The target was a hemerythrin family protein from Spirochaetales.

Target sequence: MQIKHISSSSKKTEFIEWDPKFKIGIPIIDKQHEHLVSLCNDFYQSLLKNNDTWNYKTLVKQTMEKCLEYAGTHFREEERLMLASHFSGYKQHKASHDAFTEKCEITYVRIENLPIAEALKFAHFLRDWIQTHIAHEDRLYLPTLLEFLKKNQSKPNGQQS

Starting nanobody, numbered sequentially along the chain: QGQLVESGGGLVQPGGSLRLSCADAGDTSLILYRAWYRQAPGKERELVARINVIGNINYADFVKGRFTISRDNAKSTLYLQMNSLKPEDTAMYYCARKTADQPSKLYWGQGTRVTVSA

Predicted starting complex, target first:
Amino acid sequence: MQIKHISSSSKKTEFIEWDPKFKIGIPIIDKQHEHLVSLCNDFYQSLLKNNDTWNYKTLVKQTMEKCLEYAGTHFREEERLMLASHFSGYKQHKASHDAFTEKCEITYVRIENLPIAEALKFAHFLRDWIQTHIAHEDRLYLPTLLEFLKKNQSKPNGQQS
Amino acid sequence: QGQLVESGGGLVQPGGSLRLSCADAGDTSLILYRAWYRQAPGKERELVARINVIGNINYADFVKGRFTISRDNAKSTLYLQMNSLKPEDTAMYYCARKTADQPSKLYWGQGTRVTVSA
């Protein structure tokens, strides 16, 4: 009745394994980081289907677009919070976001015509950048942001959080 | 020849609105982003807003929600809706684009003048 062409392996290893140690302790940011990792994994999986000629290029472009669109949304939220909290490392952090964004823009306009080896090199760049960004760079703003959030909680009748 | 043509500038009172348009006769799949810049007398040209190939938008801090960049890809046209205009918004406004084949350069339009009278 049903035909399954999915690999005989019942479990896939994710390109980026989400590790609870990536959590910085701010729920909205942690959810954004987890979602970004998921979108990067979807992009990598689309590259593994490179022999499906009739929809391969469309799928690769769509998954890459979703990943990069979400990265931009996430960066804008982080940058807004860094500015509101007066994080001293904002300039360096934004420069990192901007450099990543530029590399991604250049690759995106060419992705349909990149050889698979070059596309896979870009996927590894995304993984390494995202993991380093989440694990190290985003933690730099954490003390400043937590202090800002505590001070700006509005609580009628002396309520605390 | 001139590939980027701005229009929609003019004289407006404080608090008023204008909508700038930029027609781009050279439709290319290599566009990385399109942007609006402005230059006030005696000042350097500064970014107002940009929208990249994926649709991500960035605004300069001074915009503070007053301006909206948008595009119509079918018409190859970029827009800037400017609301709550202030005298300090008085400037020449330029359309620009950057392409992947020349990523170190911006390609500029001729500009359209916006004057906000105090």
């Amino acid at each position: 009745m049903q035909i399954k062409h999915i690999s005989s392996s019942s479990k896939k290893t994710e390109f980026i394994e989400w590790d609870p140690k990536f959590k910085i302790g701010i729920p909205i940011i942690d959810k954004q980081h987890e979602h970004l990792v998921s979108l990067c994994n979807d992009f990598y999986q689309s590259l593994l289907k490179n022999n499906d000629t009739w929809n391969y290029k469309t799928l690769v472009k769509q998954t890459m677009e979703k990943c990069l669109e979400y990265a931009g949304t996430h960066f804008r939220e982080e940058e807004r919070l860094m500015l509101a909290s007066h994080f001293s490392g904002y300039k360096q952090h934004k420069a990192s976001h901007d450099a990543f964004t530029e590399k991604c823009e250049i690759t995106y306009v060419r992705i349909e015509n990149l050889p698979i080896a070059e596309a896979l090199k870009f996927a590894h760049f995304l993984r390494d950048w995202i993991q380093t960004h989440i694990a190290h760079e985003d933690r730099l703003y954490l003390p400043t942001l937590l202090e800002f959030l505590k001070k700006n909680q509005s609580k009628p009748n002396g309520q605390q959080s | 020849q001139g590939q980027l043509v701005e229009s929609g500038g003019g004289l407006v009172q404080p608090g008023g609105s204008l909508r700038l348009s930029c027609a781009d006769a050279g439709d290319t799949s290599l566009i990385l982003y399109r942007a609006w810049y402005r230059q006030a007398p005696g000042k350097e040209r500064e970014l107002v807003a940009r929208i990249n190939v994926i649709g991500n938008i960035n605004y300069a801090d001074f915009v503070k929600g007053r301006f909206t960049i948008s595009r119509d890809n079918a018409k190859s046209t970029l827009y800037l809706q400017m609301n709550s205009l202030k005298p300090e918004d008085t400037a020449m406004y330029y359309c620009a684009r950057k392409t992947a084949d020349q990523p170190s350069k911006l390609y500029w339009g001729q500009g359209t003048r916006v004057t906000v009278s105090a």

All structures and effects on binding described here were predicted by computation, and none was measured.

## Trial 1: N52T

The predicted verdict on N52T was a loss. In the starting design, Asn52 in the binder's CDR2 hydrogen-bonded to target Glu105 and packed against it. With threonine there, the binder could not be placed reliably on the target. Threonine can also donate a hydrogen bond, but its shorter, branched side chain may not reach the carboxylate as the amide did. Asn52 was retained.

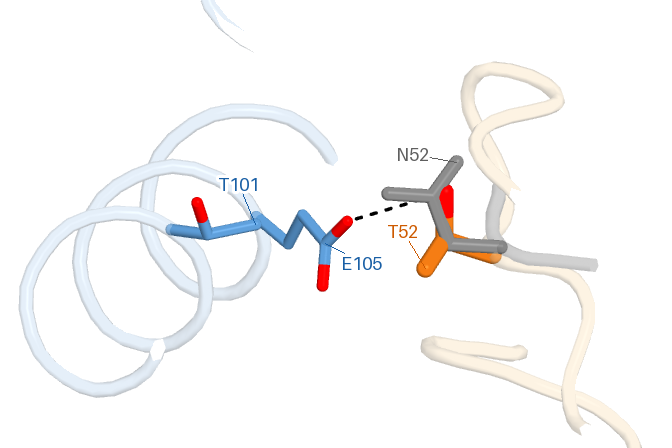
N52T beside target Thr101 and Glu105, with the old side chain in gray, the new one in orange and target residues in blue. Only one of the repeated predictions is pictured each time, with dashes for its possible hydrogen bonds; the description keeps to bonds found in a majority of the models.

## Trial 2: R50S

The R50S variant was predicted to bind the target far worse. Arg50 in the binder's CDR2 had formed a salt bridge with target Glu105, and the serine variant had no dependable binding pose. Serine has neither the charge nor the reach of arginine, so the edit probably left that acidic side chain without its counter-charge. Arg50 stayed.

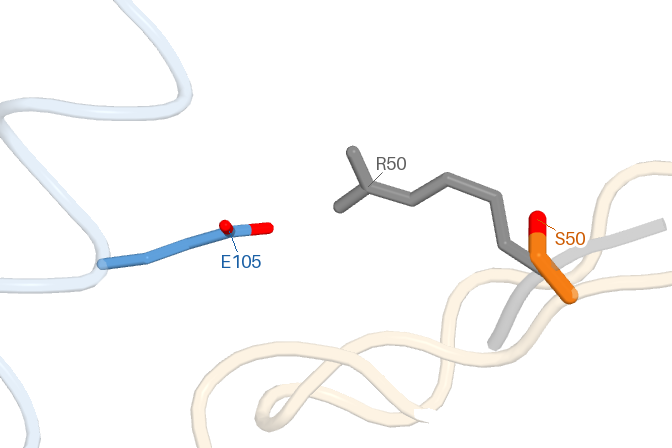
R50S shown with target Glu105.

## Trial 3: N52V

The N52V variant showed much poorer computed binding. Valine removed the amide through which binder Asn52 had bonded to target Glu105, and no convincing complex emerged. Valine resembles threonine in shape but has no hydroxyl, so its larger penalty suggested that a hydrogen-bond donor mattered here. The edit was dropped.

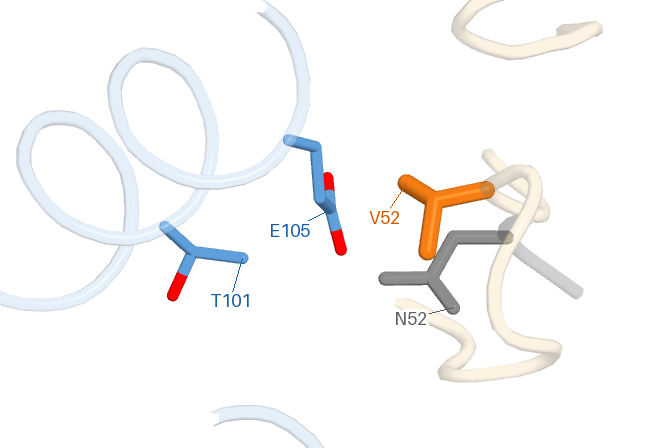
N52V shown with target Thr101 and Glu105.

## Trial 4: N56R

Given N56R, the variant was expected to roughly equal the best design so far in binding the target. Asn56 in the binder's CDR2 had hydrogen-bonded to the backbone of target Leu68. Arginine instead bonded to the backbone of target Glu69 and Gly72, formed a salt bridge with Glu69, packed against Gly72 and hydrogen-bonded to Thr73. Binder Ile54 also gained contact with target Glu65.

However, the new positive charge lay close to target Arg76. That repulsion, perhaps with the cost of ordering a long side chain, may have cancelled the added interactions. Asn56 was kept.

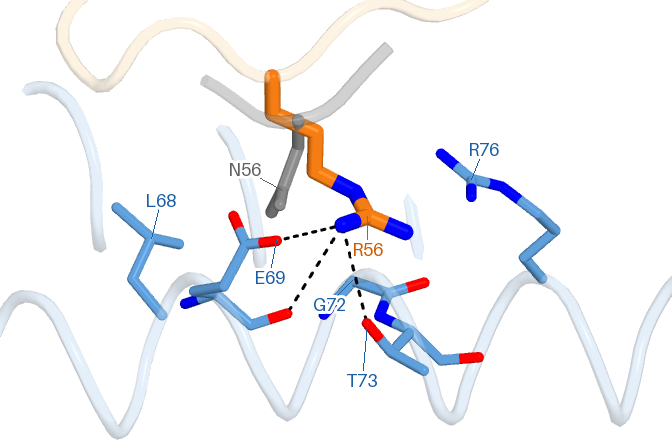
N56R among target Leu68, Glu69, Gly72, Thr73 and Arg76.

## Trial 5: L32K+N52K+N56S+I57Q

The L32K+N52K+N56S+I57Q variant was modelled as a far worse binder than the best design so far. In the binder's CDR1, Leu32 had rested against target Glu105, Ile106 and Val109. In CDR2, Asn52 and Asn56 had supplied hydrogen bonds, while Ile57 only grazed target Arg76.

The variant's position on the target was uncertain. Lysines might seem suited to the area around target Glu105, but they displaced both a hydrophobic contact and an established hydrogen bond. No single edit could be blamed, and none was carried forward.

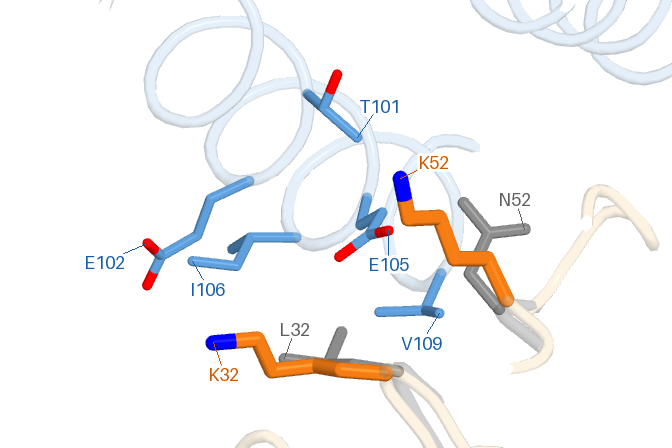
L32K and N52K, with the variant laid onto the earlier design's pose, near target Thr101, Glu102, Glu105, Ile106 and Val109.

## Trial 6: I57L

Once I57L was introduced, the predicted interaction with the target weakened. Binder Ile57 had made only marginal contact with target Arg76, whereas Leu57 formed a backbone hydrogen bond to it. Binder Asp61 also came to lie against target Leu83. These apparent gains did not explain the loss, and the starting design remained the best so far.

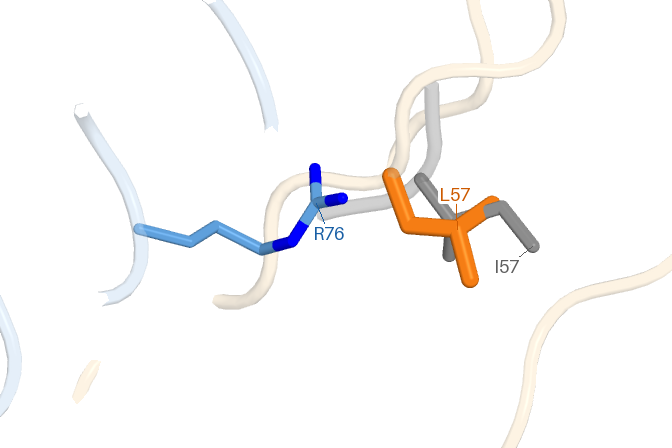
I57L shown with target Arg76.

## Trial 7: N56S

For N56S, the computed result was a loss. Binder Asn56 had reached the backbone of target Leu68, but the serine variant gave no trustworthy arrangement of the two proteins. Serine is polar too, yet may be too short to make an equivalent bond to the target helix. The edit was set aside.

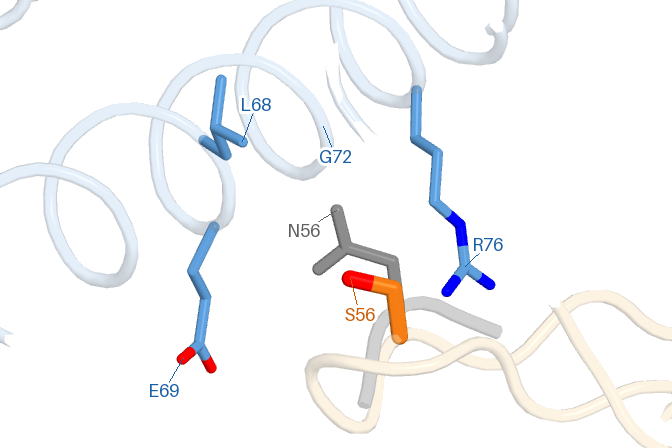
N56S near target Leu68, Glu69, Gly72 and Arg76.

## Trial 8: L32E

The L32E variant was predicted to bind much more weakly. It put a carboxylate where binder Leu32 had met target Glu105, Ile106 and Val109, and its binding mode was left unresolved. Repulsion from Glu105 and the cost of burying a charge against hydrophobic side chains were both plausible causes. The edit was not adopted.

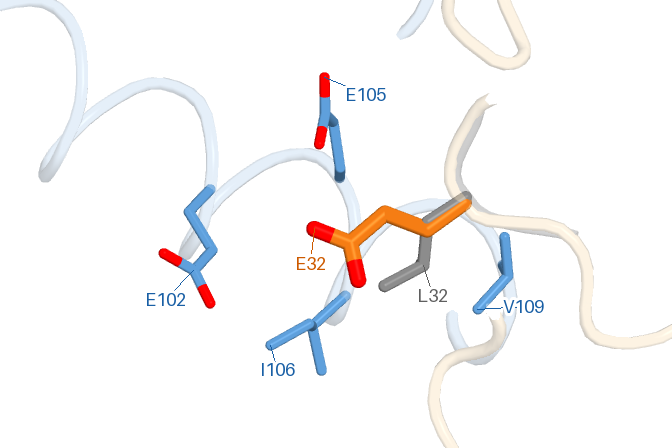
L32E, with the variant laid onto the earlier design's pose, near target Glu102, Glu105, Ile106 and Val109.

## Trial 9: N56Y

The N56Y variant showed far poorer predicted binding. An aromatic ring replaced the small binder amide that had bonded to the backbone of target Leu68, and no reliable pose resulted. Size alone was an unlikely cause, since arginine had been tolerated. A rigid ring may have been harder to fit against the helix than a flexible chain. Asn56 stayed in place.

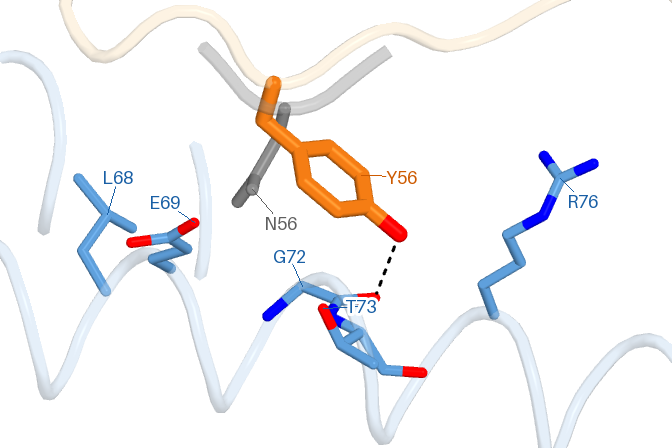
N56Y among target Leu68, Glu69, Gly72, Thr73 and Arg76.

## Trial 10: I57D

With I57D, the variant was expected to fall short of the best design so far in binding. Binder Ile57 had just brushed target Arg76, so aspartate could in principle have offered a salt bridge. The complex was too uncertain to show one. A short, charged side chain may have lost more by shedding water than it could recover here, and the edit was discarded.

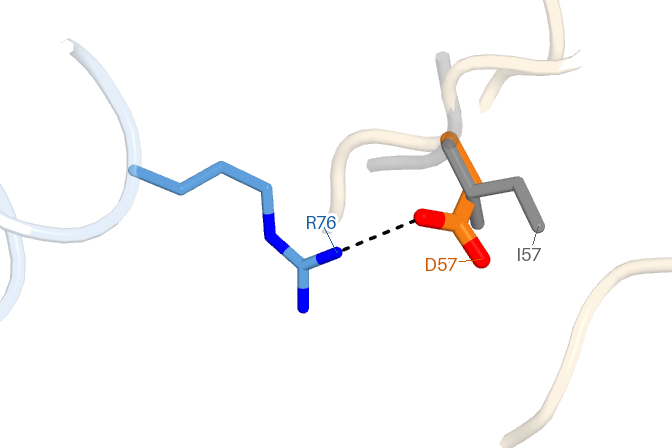
I57D shown with target Arg76.

## Trial 11: N52D

The N52D variant was computed to be a much worse binder than the best design so far. Aspartate kept the shape of binder Asn52 but exchanged its hydrogen-bond donor for a negative charge next to target Glu105. No well-defined complex was obtained. Together with the threonine and valine results, this suggested a need for a donor of the proper reach, and Asn52 was kept.

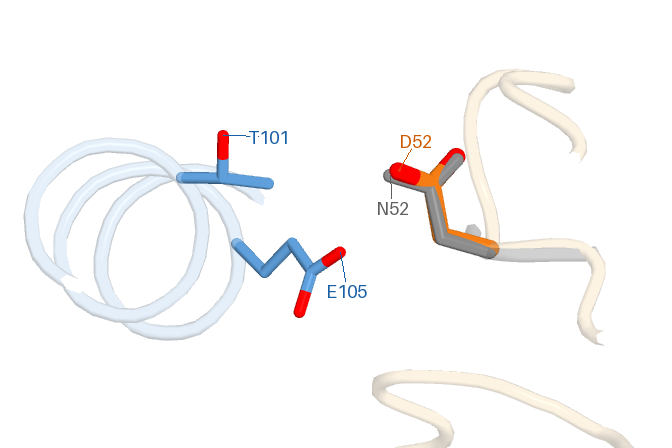
N52D, with the variant laid onto the earlier design's pose, beside target Thr101 and Glu105.

## Trial 12: I54R+N56F+A100D+P103H

Once I54R+N56F+A100D+P103H was introduced, the modelled interaction weakened sharply. Ile54 in the binder's CDR2 had packed against target Leu68, Glu69 and Tyr108. In CDR3, binder Ala100 had lightly touched target Val109 and Arg110, and binder Pro103 had skimmed target Glu102.

The variant could not be positioned with confidence. A charge in the largely hydrophobic contact at position 54 could have hurt, as could another ring in place of Asn56, but the effects were not separable. The whole set was rejected.

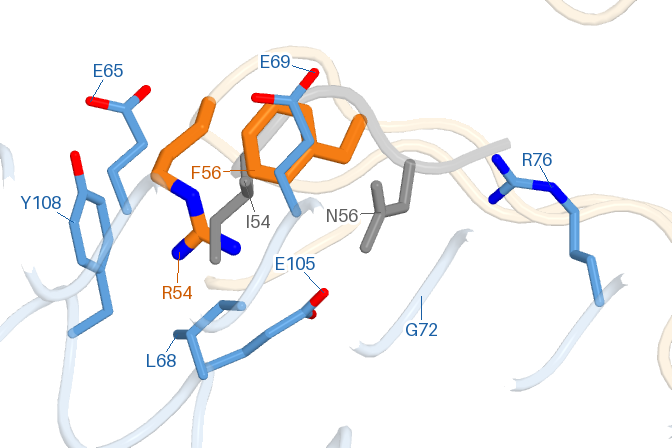
I54R and N56F near target Glu65, Leu68, Glu69, Gly72, Arg76, Glu105 and Tyr108.

## Trial 13: P103Y

P103Y came out as a predicted loss. Binder Pro103 had scarcely reached target Glu102, and the tyrosine variant had no clear placement, so direct contacts offered little explanation. Proline restricts the backbone and may have helped hold CDR3 in a useful shape. It was retained.

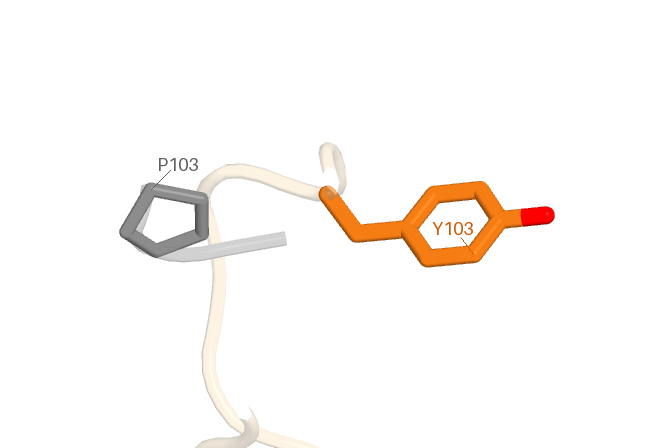
P103Y, with the variant laid onto the earlier design's pose and no target residue close enough to be drawn.

## Trial 14: N56H

The N56H variant was predicted to bind the target far worse. Histidine can donate a hydrogen bond, as binder Asn56 did to the backbone of target Leu68, yet no credible pose was found. The result echoed that of tyrosine and supported the inference that rings fit poorly here, even polar ones. The starting design was still the best so far.

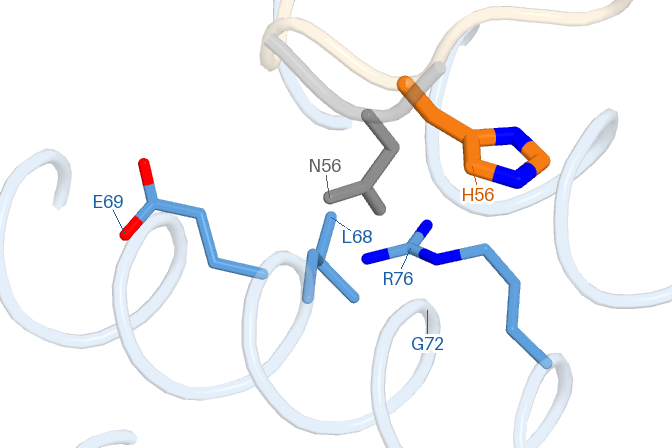
N56H near target Leu68, Glu69, Gly72 and Arg76.

## Trial 15: I57W

The I57W variant showed better predicted binding. Where binder Ile57 had hardly met target Arg76, Trp57 packed against it and made a backbone hydrogen bond to it. Neighbouring binder Asn56 also gained packing against target Glu69.

Leucine had made a backbone bond to Arg76 too and still lost, so that bond was unlikely to be enough. The broad indole ring, a good surface for an arginine to lie against, more plausibly supplied what leucine and aspartate lacked. I57W was carried forward.

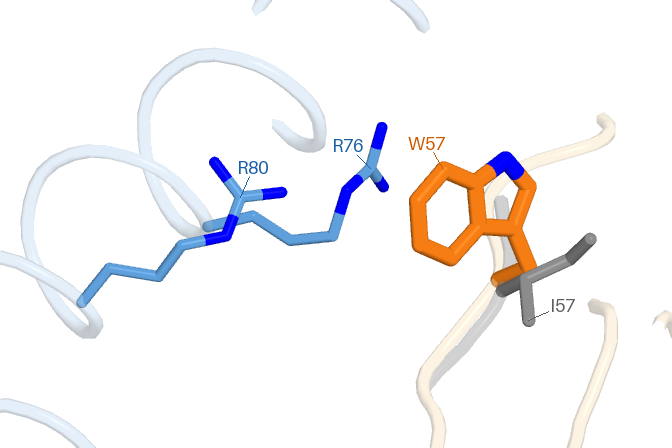
I57W shown with target Arg76 and Arg80.

## Trial 16: L32T

Given L32T on top of I57W, the variant was expected to surpass the best design so far in binding. Binder Thr32 kept leucine's contacts with target Glu105, Ile106 and Val109, and binder Ala100 gained packing against target Ile106.

The smaller side chain may have let CDR3 settle closer to the helix. Unlike glutamate, threonine is uncharged, and its methyl and hydroxyl groups could suit this partly hydrophobic, partly acidic patch. L32T+I57W became the best design so far.

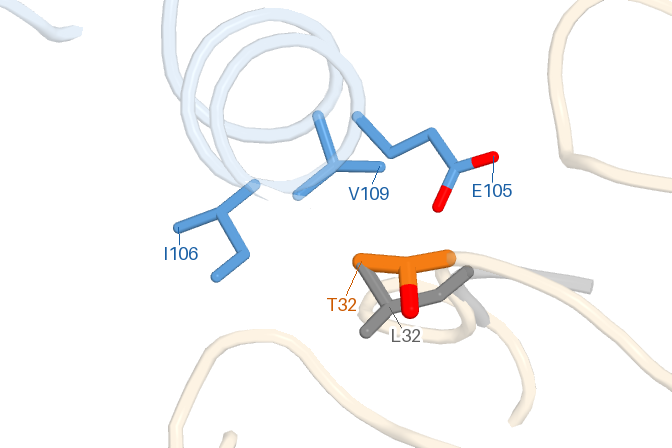
L32T beside target Glu105, Ile106 and Val109.

## Trial 17: I54L

The I54L variant was modelled as about as good a binder as the best design so far. Binder Leu54 still lay against target Leu68 and Tyr108, but touched Glu65 in place of Glu69. Binder Asn56 lost its hydrogen bond to the backbone of target Leu68. Preserving the hydrophobic contacts may have been enough to absorb these shifts. With no clear gain, the edit was not kept.

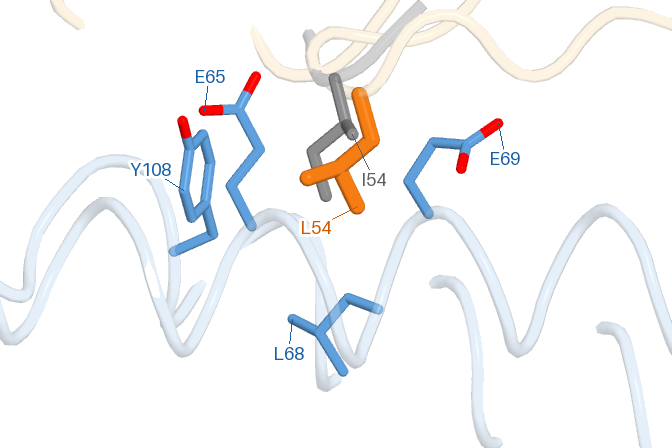
I54L among target Glu65, Leu68, Glu69 and Tyr108.

## Trial 18: I54Y+T99S+D101E+Q102E

Once I54Y+T99S+D101E+Q102E was introduced, the predicted interaction with the target strengthened. Binder Tyr54 preserved isoleucine's packing against target Leu68, Glu69 and Tyr108 and extended it to Glu105. The hydrogen bond from binder Asn56 moved from the backbone of target Leu68 to that of Glu69.

In the binder's CDR3, positions 99 and 102 had no persistent target contact before or after, and Glu101 only grazed target Arg110, as Asp101 had. The contacts made tyrosine's wider reach an appealing explanation, but no variant isolated it, and the CDR3 edits could have acted through loop shape or charge. All four were carried forward.

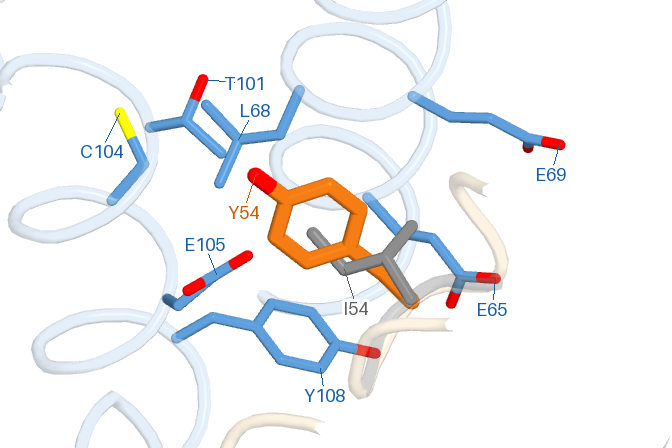
I54Y among target Glu65, Leu68, Glu69, Thr101, Cys104, Glu105 and Tyr108.

## The best design and what the predictions favored

The best design overall carried L32T+I54Y+I57W+T99S+D101E+Q102E. It was predicted to bind far better than the starting nanobody, with a confidently modelled interface.

Final sequence: QGQLVESGGGLVQPGGSLRLSCADAGDTSLITYRAWYRQAPGKERELVARINVYGNWNYADFVKGRFTISRDNAKSTLYLQMNSLKPEDTAMYYCARKSAEEPSKLYWGQGTRVTVSA

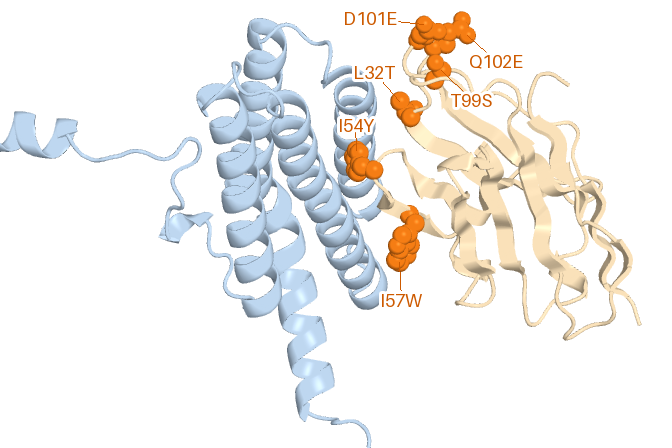
The whole final complex, with the target in pale blue, the binder in pale orange and side chains that differ from the start as orange spheres.

The predictions favored a binder that met this helical surface mainly through CDR2. Target Glu105 was best served by a positive charge at binder position 50 and a neutral amide donor at 52, and every tested replacement of Arg50 or Asn52 lost ground. Binder Asn56 suited the target backbone around Leu68 and Glu69, where arginine was tolerated without benefit.

Around these polar contacts, the predictions favored uncharged packing side chains. Threonine at binder position 32 fitted target Glu105, Ile106 and Val109, and tryptophan at 57 covered target Arg76. Position 54 accepted isoleucine or leucine against target Leu68 and Tyr108, and held tyrosine in the best combination. Binder Val53, never varied, lay against target Tyr108 and Val109. In the final CDR3, Ala100 and Pro103 both packed against target Ile106, and Ala100 made a backbone hydrogen bond to target Arg110.

On the binder, the predictions argued against acidic side chains at 32, 52 and 57, rings or serine at 56, leucine at 57 and tyrosine in place of Pro103. Overall, they favored keeping the polar partners of target Glu105 intact while improving the packing around them.